Shaping a helical minibinder against a UPF0102 protein

How can a small bundle of helices cover exposed hydrophobic groups without stranding the charges and backbone amides that lie among them? This site on EBU82_01130, a UPF0102 protein from Bacteroidota, posed that problem, with a partly aromatic chain end lying beside acidic loops and basic helices. The structures and binding outcomes here all came from prediction, and none was measured in an assay.

Target sequence: MLETGKWGEQQAADFLTDKGYTILTRNYRHQKAEIDLIAQSGNWIIAVEVKTRTGKQMEDPFRAITKTKQRLLIKAINEYVRSWPSPVEVRMDAISIVHHQNEVFIQHIEDAFPAF

Starting binder, 81 residues: DWDELIDEAGLTDEEAKRLIRRFIRMAERRADRADRLGNTEEARRIREIVDEFKEKLGDDGSDLSSAEIRQLLREMLAYFL

In the starting model, the binder's second helix ran along target residues Asp111 to Phe116, while its first and fourth helices closed around that stretch's end. A script chose the swaps, and each mutant was compared with the working design, the best one so far.

The first mutant combined M26I and L37Y in helix 2. Binder Met26 had rested on target Asp111 through Pro114, and Leu37 had no lasting contact. The pair likely left complex formation about unchanged, and neither swap was kept. Ile26 gave up target Ala112, while Tyr37 lay on the target's Met58 to Asp60 loop and hydrogen bonded to its Gln107. Binder Arg22 and Arg29 lost hydrogen bonds to the target backbone, perhaps cancelling the gain.

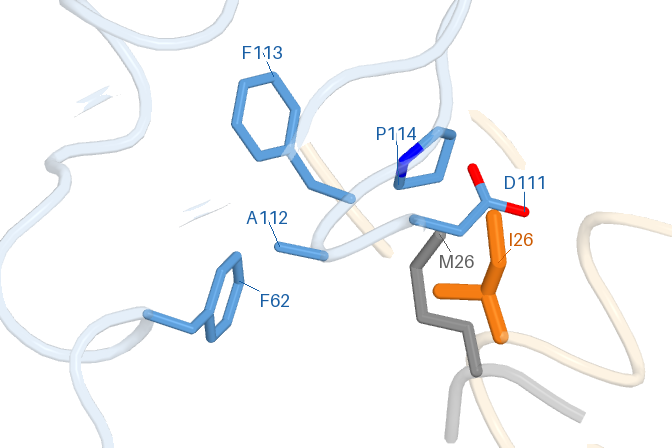
M26I beside target Phe62 and Asp111 to Pro114, with the old side chain gray, the new one orange and the target blue. Dashes in these pictures mark polar contacts in a single prediction; the text follows the consensus of the predictions, so the two can differ.

Next came A9L in helix 1 and F23Y in helix 2, where Ala9 had touched target Phe116 and Phe23 had touched target Pro114. By the model's reckoning, this mutant bound about as well as the working design, which stayed in place. The pose shifted, bringing Leu9 to target Lys75 and Asn78 and letting Tyr23 hydrogen bond to the target's Ala115 backbone. New salt bridges formed, but binder Arg22 lost several contacts, suggesting an even trade.

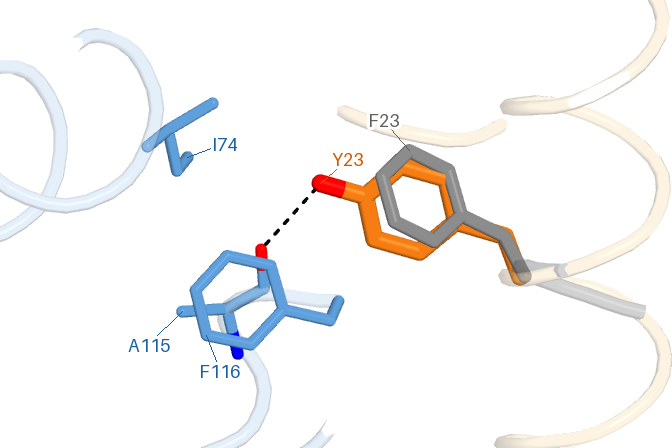
F23Y near target Ile74, Ala115 and Phe116, with the old binder overlaid on the new pose.

L19H, R36Q and L37Y all fell in helix 2. Leu19 had leaned on target Phe116, whereas Arg36 and Leu37 had no stable partners. The predicted verdict was improved binding, and all three were carried forward. His19 stayed on Phe116, now joined by binder Leu11 and Phe23. Gln36 grazed target Gln107, and Tyr37 covered the target's Met58 to Asp60 loop. Fuller burial of Phe116 may have helped. Tyr37 had reached that loop before without net benefit, so it could not take sole credit.

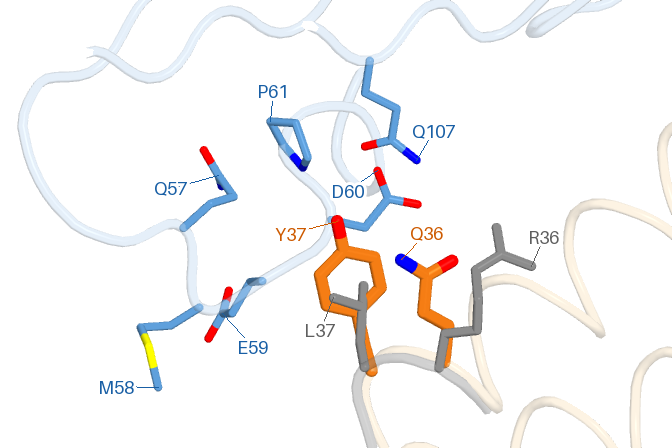
L37Y and R36Q beside target Gln57 to Pro61 and Gln107.

R33T and Q36N shortened two helix 2 side chains. Arg33 had formed a salt bridge with target Asp60 and lain against target Ile109, while Gln36 only brushed target Gln107. The swaps likely disfavored complex formation and were dropped. Thr33 touched target Phe62 instead, and Asn36 found no partner. Binder Glu42 ended up near Asp60, so an attraction had plausibly given way to repulsion between acids.

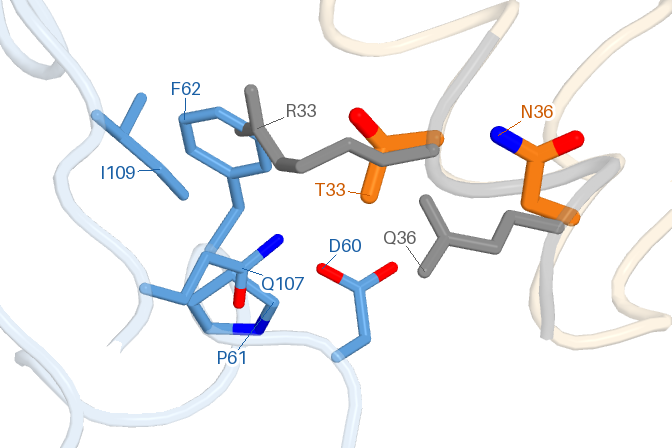
R33T and Q36N with target Asp60, Phe62, Gln107 and Ile109.

A9I came with R18I and R22Q in helix 2. Ala9 had touched target Phe116, and Arg18 had paired with target Glu89. Arg22 had rested on target Trp44, paired with Asp111 and hydrogen bonded to the Val90 and Ala115 backbones. By the model's reckoning, this was a far weaker binder, and it was discarded. No reliable pose emerged. Removing two arginines from acidic partners was a plausible cause, though crowding by Ile9 could not be excluded.

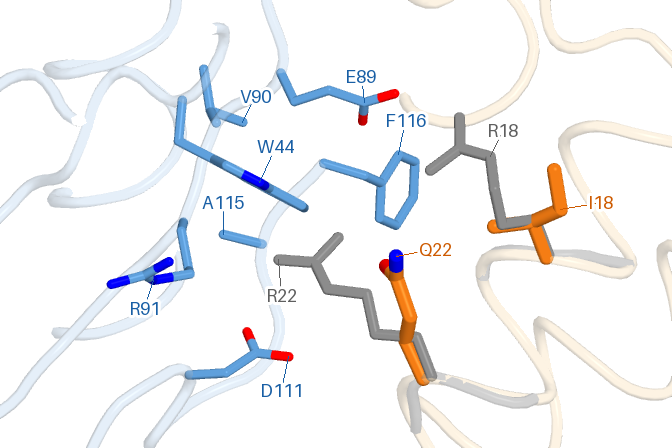
R22Q and R18I near target Trp44, Glu89, Val90 and Asp111, with the mutant overlaid on the earlier pose.

In the A9R and R30L mutant, the outgoing residues were Ala9, against target Phe116, and helix 2's Arg30, hydrogen bonded to the target's Ala112 backbone. The computed verdict was reduced binding, so the working design stood. Arg9 hydrogen bonded to target Asn78 and the Phe116 backbone, but Leu30, whose side chain cannot donate a hydrogen bond, merely skimmed Ala112. Binder Met26 and Leu77 also lost packing, suggesting a loosened hold on the target's tail.

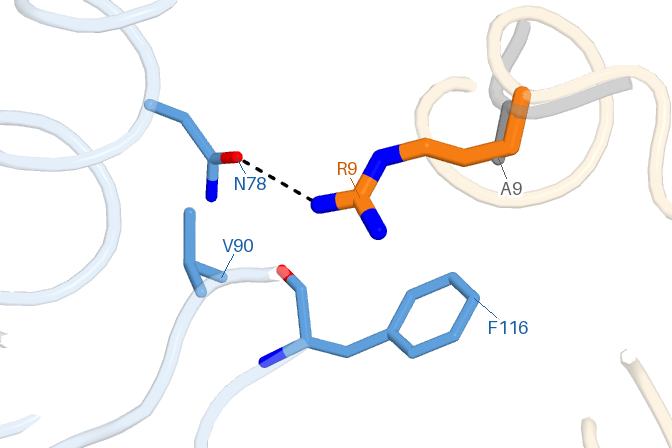
A9R near target Asn78, Val90 and Phe116, with the old binder overlaid on the new pose.

R33K and E42D preserved both charges. Arg33 had paired with target Asp60, and Glu42 in helix 3 with target Arg63. The swaps likely disfavored complex formation and were not retained. Asp42 kept its salt bridge, but Lys33 left Asp60 and Ile109 for target Phe62 and Gln107. Like threonine earlier, lysine failed to reproduce arginine's contacts, hinting that the long reach and flat guanidinium group mattered.

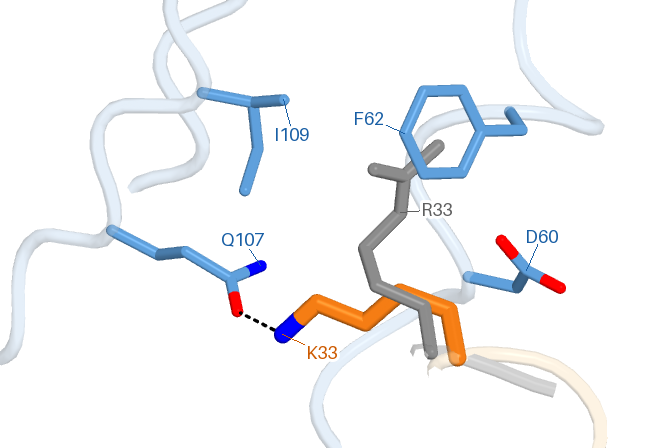
R33K among target Asp60, Phe62, Gln107 and Ile109.

M26Y, R33T and E42Q altered the residue lying on target Asp111 through Pro114 and the partners of target Asp60 and Arg63. The model rated this mutant a much weaker binder, and it was set aside. It yielded no trustworthy pose. Both salt bridges had become impossible and tyrosine may have been too bulky, but these effects could not be separated.

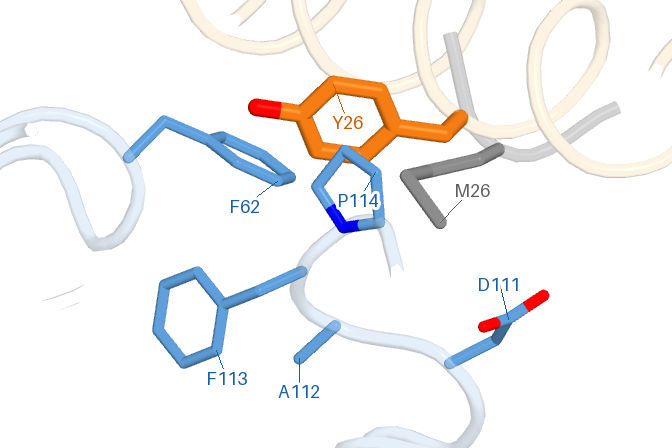
M26Y beside target Phe62 and Asp111 to Pro114.

R29K in helix 2 was paired with F80L in helix 4. Arg29 had engaged both the charge and backbone of target Asp111, while Phe80 had no persistent contact. The predicted verdict was improved binding, and both swaps entered the working design. Lys29 hydrogen bonded to the target's Glu110 backbone, Leu80 settled on target Pro114, and binder Leu81 reached target Phe113. Closer hydrophobic packing may have outweighed the lost salt bridge.

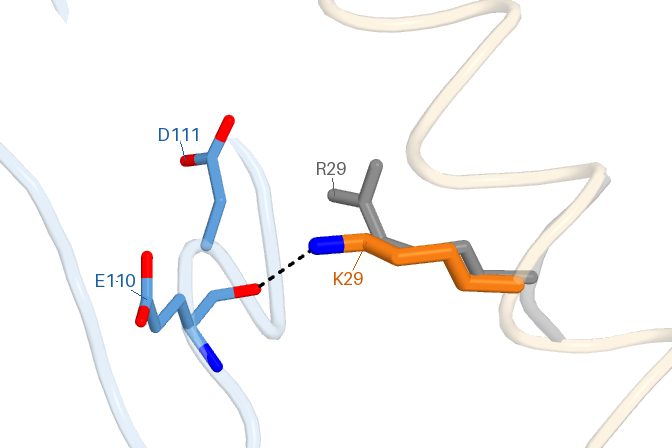
R29K with target Glu110 and Asp111.

A16G and M26I followed, both in helix 2. Ala16 had no regular target contact, and Met26 still lay along target Asp111 through Pro114. Together they likely favored complex formation, and both were kept. Gly16 stayed clear of the target, Ile26 again gave up Ala112, and binder Leu81 lost a backbone hydrogen bond to target Lys67. The contacts did not explain the gain, and M26I had earlier been part of a neutral mutant.

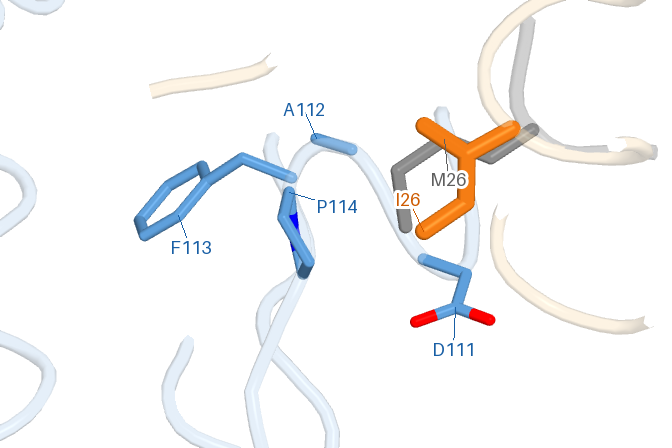
M26I against target Asp111, Ala112, Phe113 and Pro114.

W2F in helix 1 came with H19L and K29G. Trp2 had lain against target Arg71, His19 against target Phe116, and Lys29 had bonded to the target's Glu110 backbone. By the model's reckoning, the mutant was far weaker, and it went no further. Phe2 and Leu19 kept their partners, but Gly29 had none. Binder Leu11 left Phe116, and Arg18 lost target Glu89. Glycine may have unsettled helix 2 as well as removing a hydrogen bond.

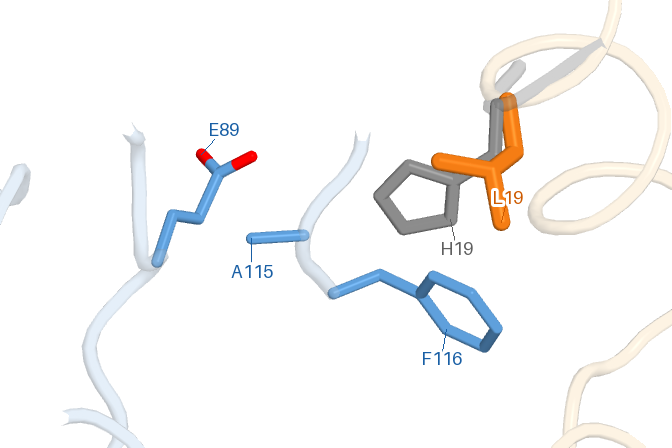
H19L near target Glu89, Ala115 and Phe116.

W2D, R18N and L80V replaced the binder residues that met target Arg71, Glu89 and Pro114, respectively. The computed verdict was sharply reduced binding, leaving the working design unchanged. Asp2 formed a salt bridge with Arg71, but Asn18 lost Glu89 and Val80 moved to target Lys67. Binder Leu5 and Phe23 also came off target Phe116. The new charge pair apparently could not repay these losses.

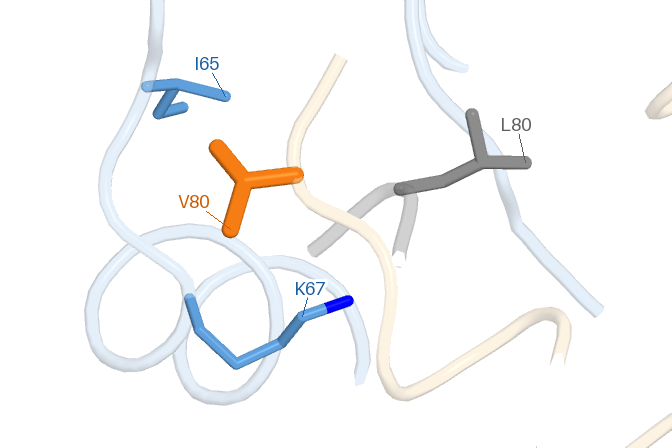
L80V near target Ile65 and Lys67, with the old binder overlaid on the new pose.

L11F and H19I changed two residues touching target Phe116, the first in the loop after helix 1. They likely disfavored complex formation and were left behind. Ile19 maintained the contact, but Phe11 did not, and binder Arg30 lost target Phe62 and the Ala112 backbone. The larger ring may have fitted poorly around Phe116, although Ile19 could also have shifted helix 2.

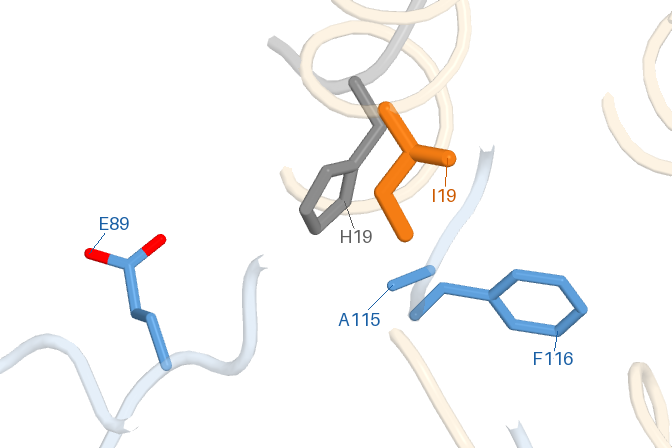
H19I with target Glu89, Ala115 and Phe116.

L5K and R22T removed a helix 1 leucine from target Phe116 and the arginine spanning target Trp44, Val90, Asp111 and Ala115. The model judged this a far weaker binder, and it was not adopted. Lys5 scarcely reached Phe116, and Thr22 only grazed Asp111. Binder Arg25 took over the salt bridge to Asp111, suggesting that charge pairing alone could not replace the lost packing and backbone hydrogen bonds.

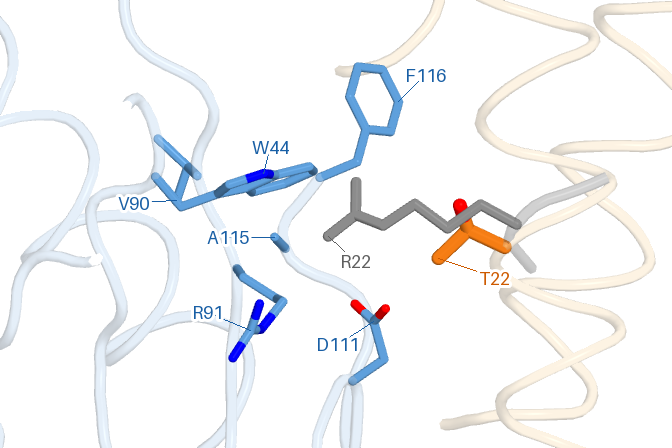
R22T among target Trp44, Val90, Asp111 and Ala115.

H19L returned alongside L77K in helix 4. His19 had touched target Phe116, and Leu77 had covered both target Pro114 and Phe116. The predicted verdict was greatly reduced binding, and neither swap survived. Leu19 held its contact, but Lys77 made none that lasted, and binder Ala9 left Phe116. A charge in this hydrophobic cluster seemed the likelier cause, since the starting design had accommodated Leu19.

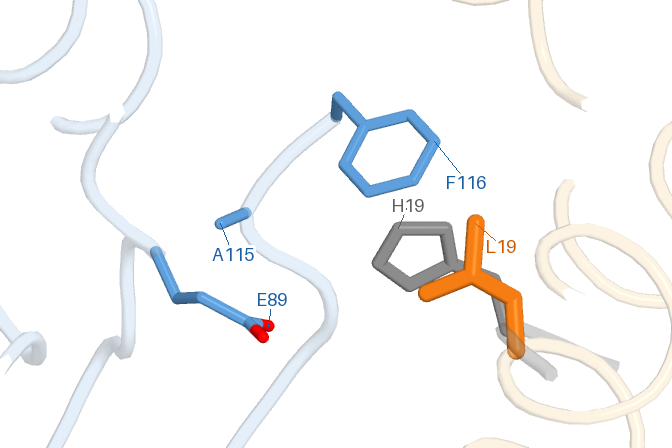
H19L beside target Glu89, Ala115 and Phe116.

I26F was combined with Q36L. Ile26 had rested on target Asp111, Phe113 and Pro114, and Gln36 had lightly touched target Gln107. The pair likely disfavored complex formation strongly and was rejected. Phe26 traded Asp111 for Ala112, Leu36 found no partner, and binder Arg30 lost its hydrogen bond to the Ala112 backbone. Together with the Tyr26 mutant, this suggested that a ring crowded the position, though neither was tested alone.

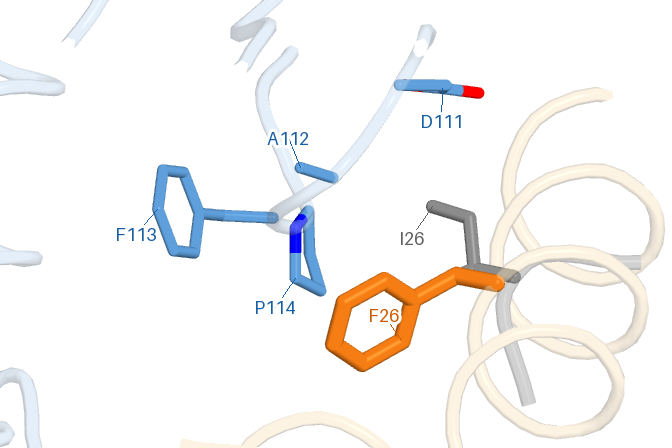
I26F against target Asp111, Ala112, Phe113 and Pro114.

The best design overall carried A16G, L19H, M26I, R29K, R36Q, L37Y and F80L. It was predicted to bind far better than the start, with a confidently modelled interface.

Final binder: DWDELIDEAGLTDEEGKRHIRRFIRIAEKRADRADQYGNTEEARRIREIVDEFKEKLGDDGSDLSSAEIRQLLREMLAYLL

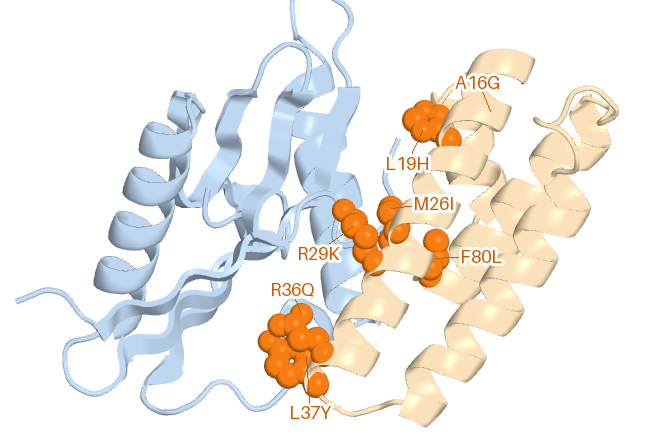
The whole final complex, with the target pale blue, the binder pale orange and side chains that differ from the start as orange spheres.

Although no swap was tested alone, the predictions favored a close, largely hydrophobic enclosure of target Pro114 and Phe116. Binder Leu5, Ile6, Ala9, Leu11, His19, Phe23, Leu73, Leu77 and Leu80 supplied it, with Ile26 and Leu81 extending the cover to target Phe113. Around it they favored long basic side chains on the binder: Arg18 for target Glu89, Arg22 for Asp111 and nearby backbone, Lys29 and Arg30 for the Glu110 and Ala112 backbones, and Arg33 for Asp60. At the edges, the preferred design placed an acid at binder position 42 opposite target Arg63, Trp2 against target Arg71, and Tyr37 over the target's Gln57 to Pro61 loop. The predictions argued against lysine at binder positions 5 and 77, aromatic rings at 11 and 26, glycine at 29, and replacing the arginines at 18, 22, 30 and 33, even when new contacts appeared elsewhere.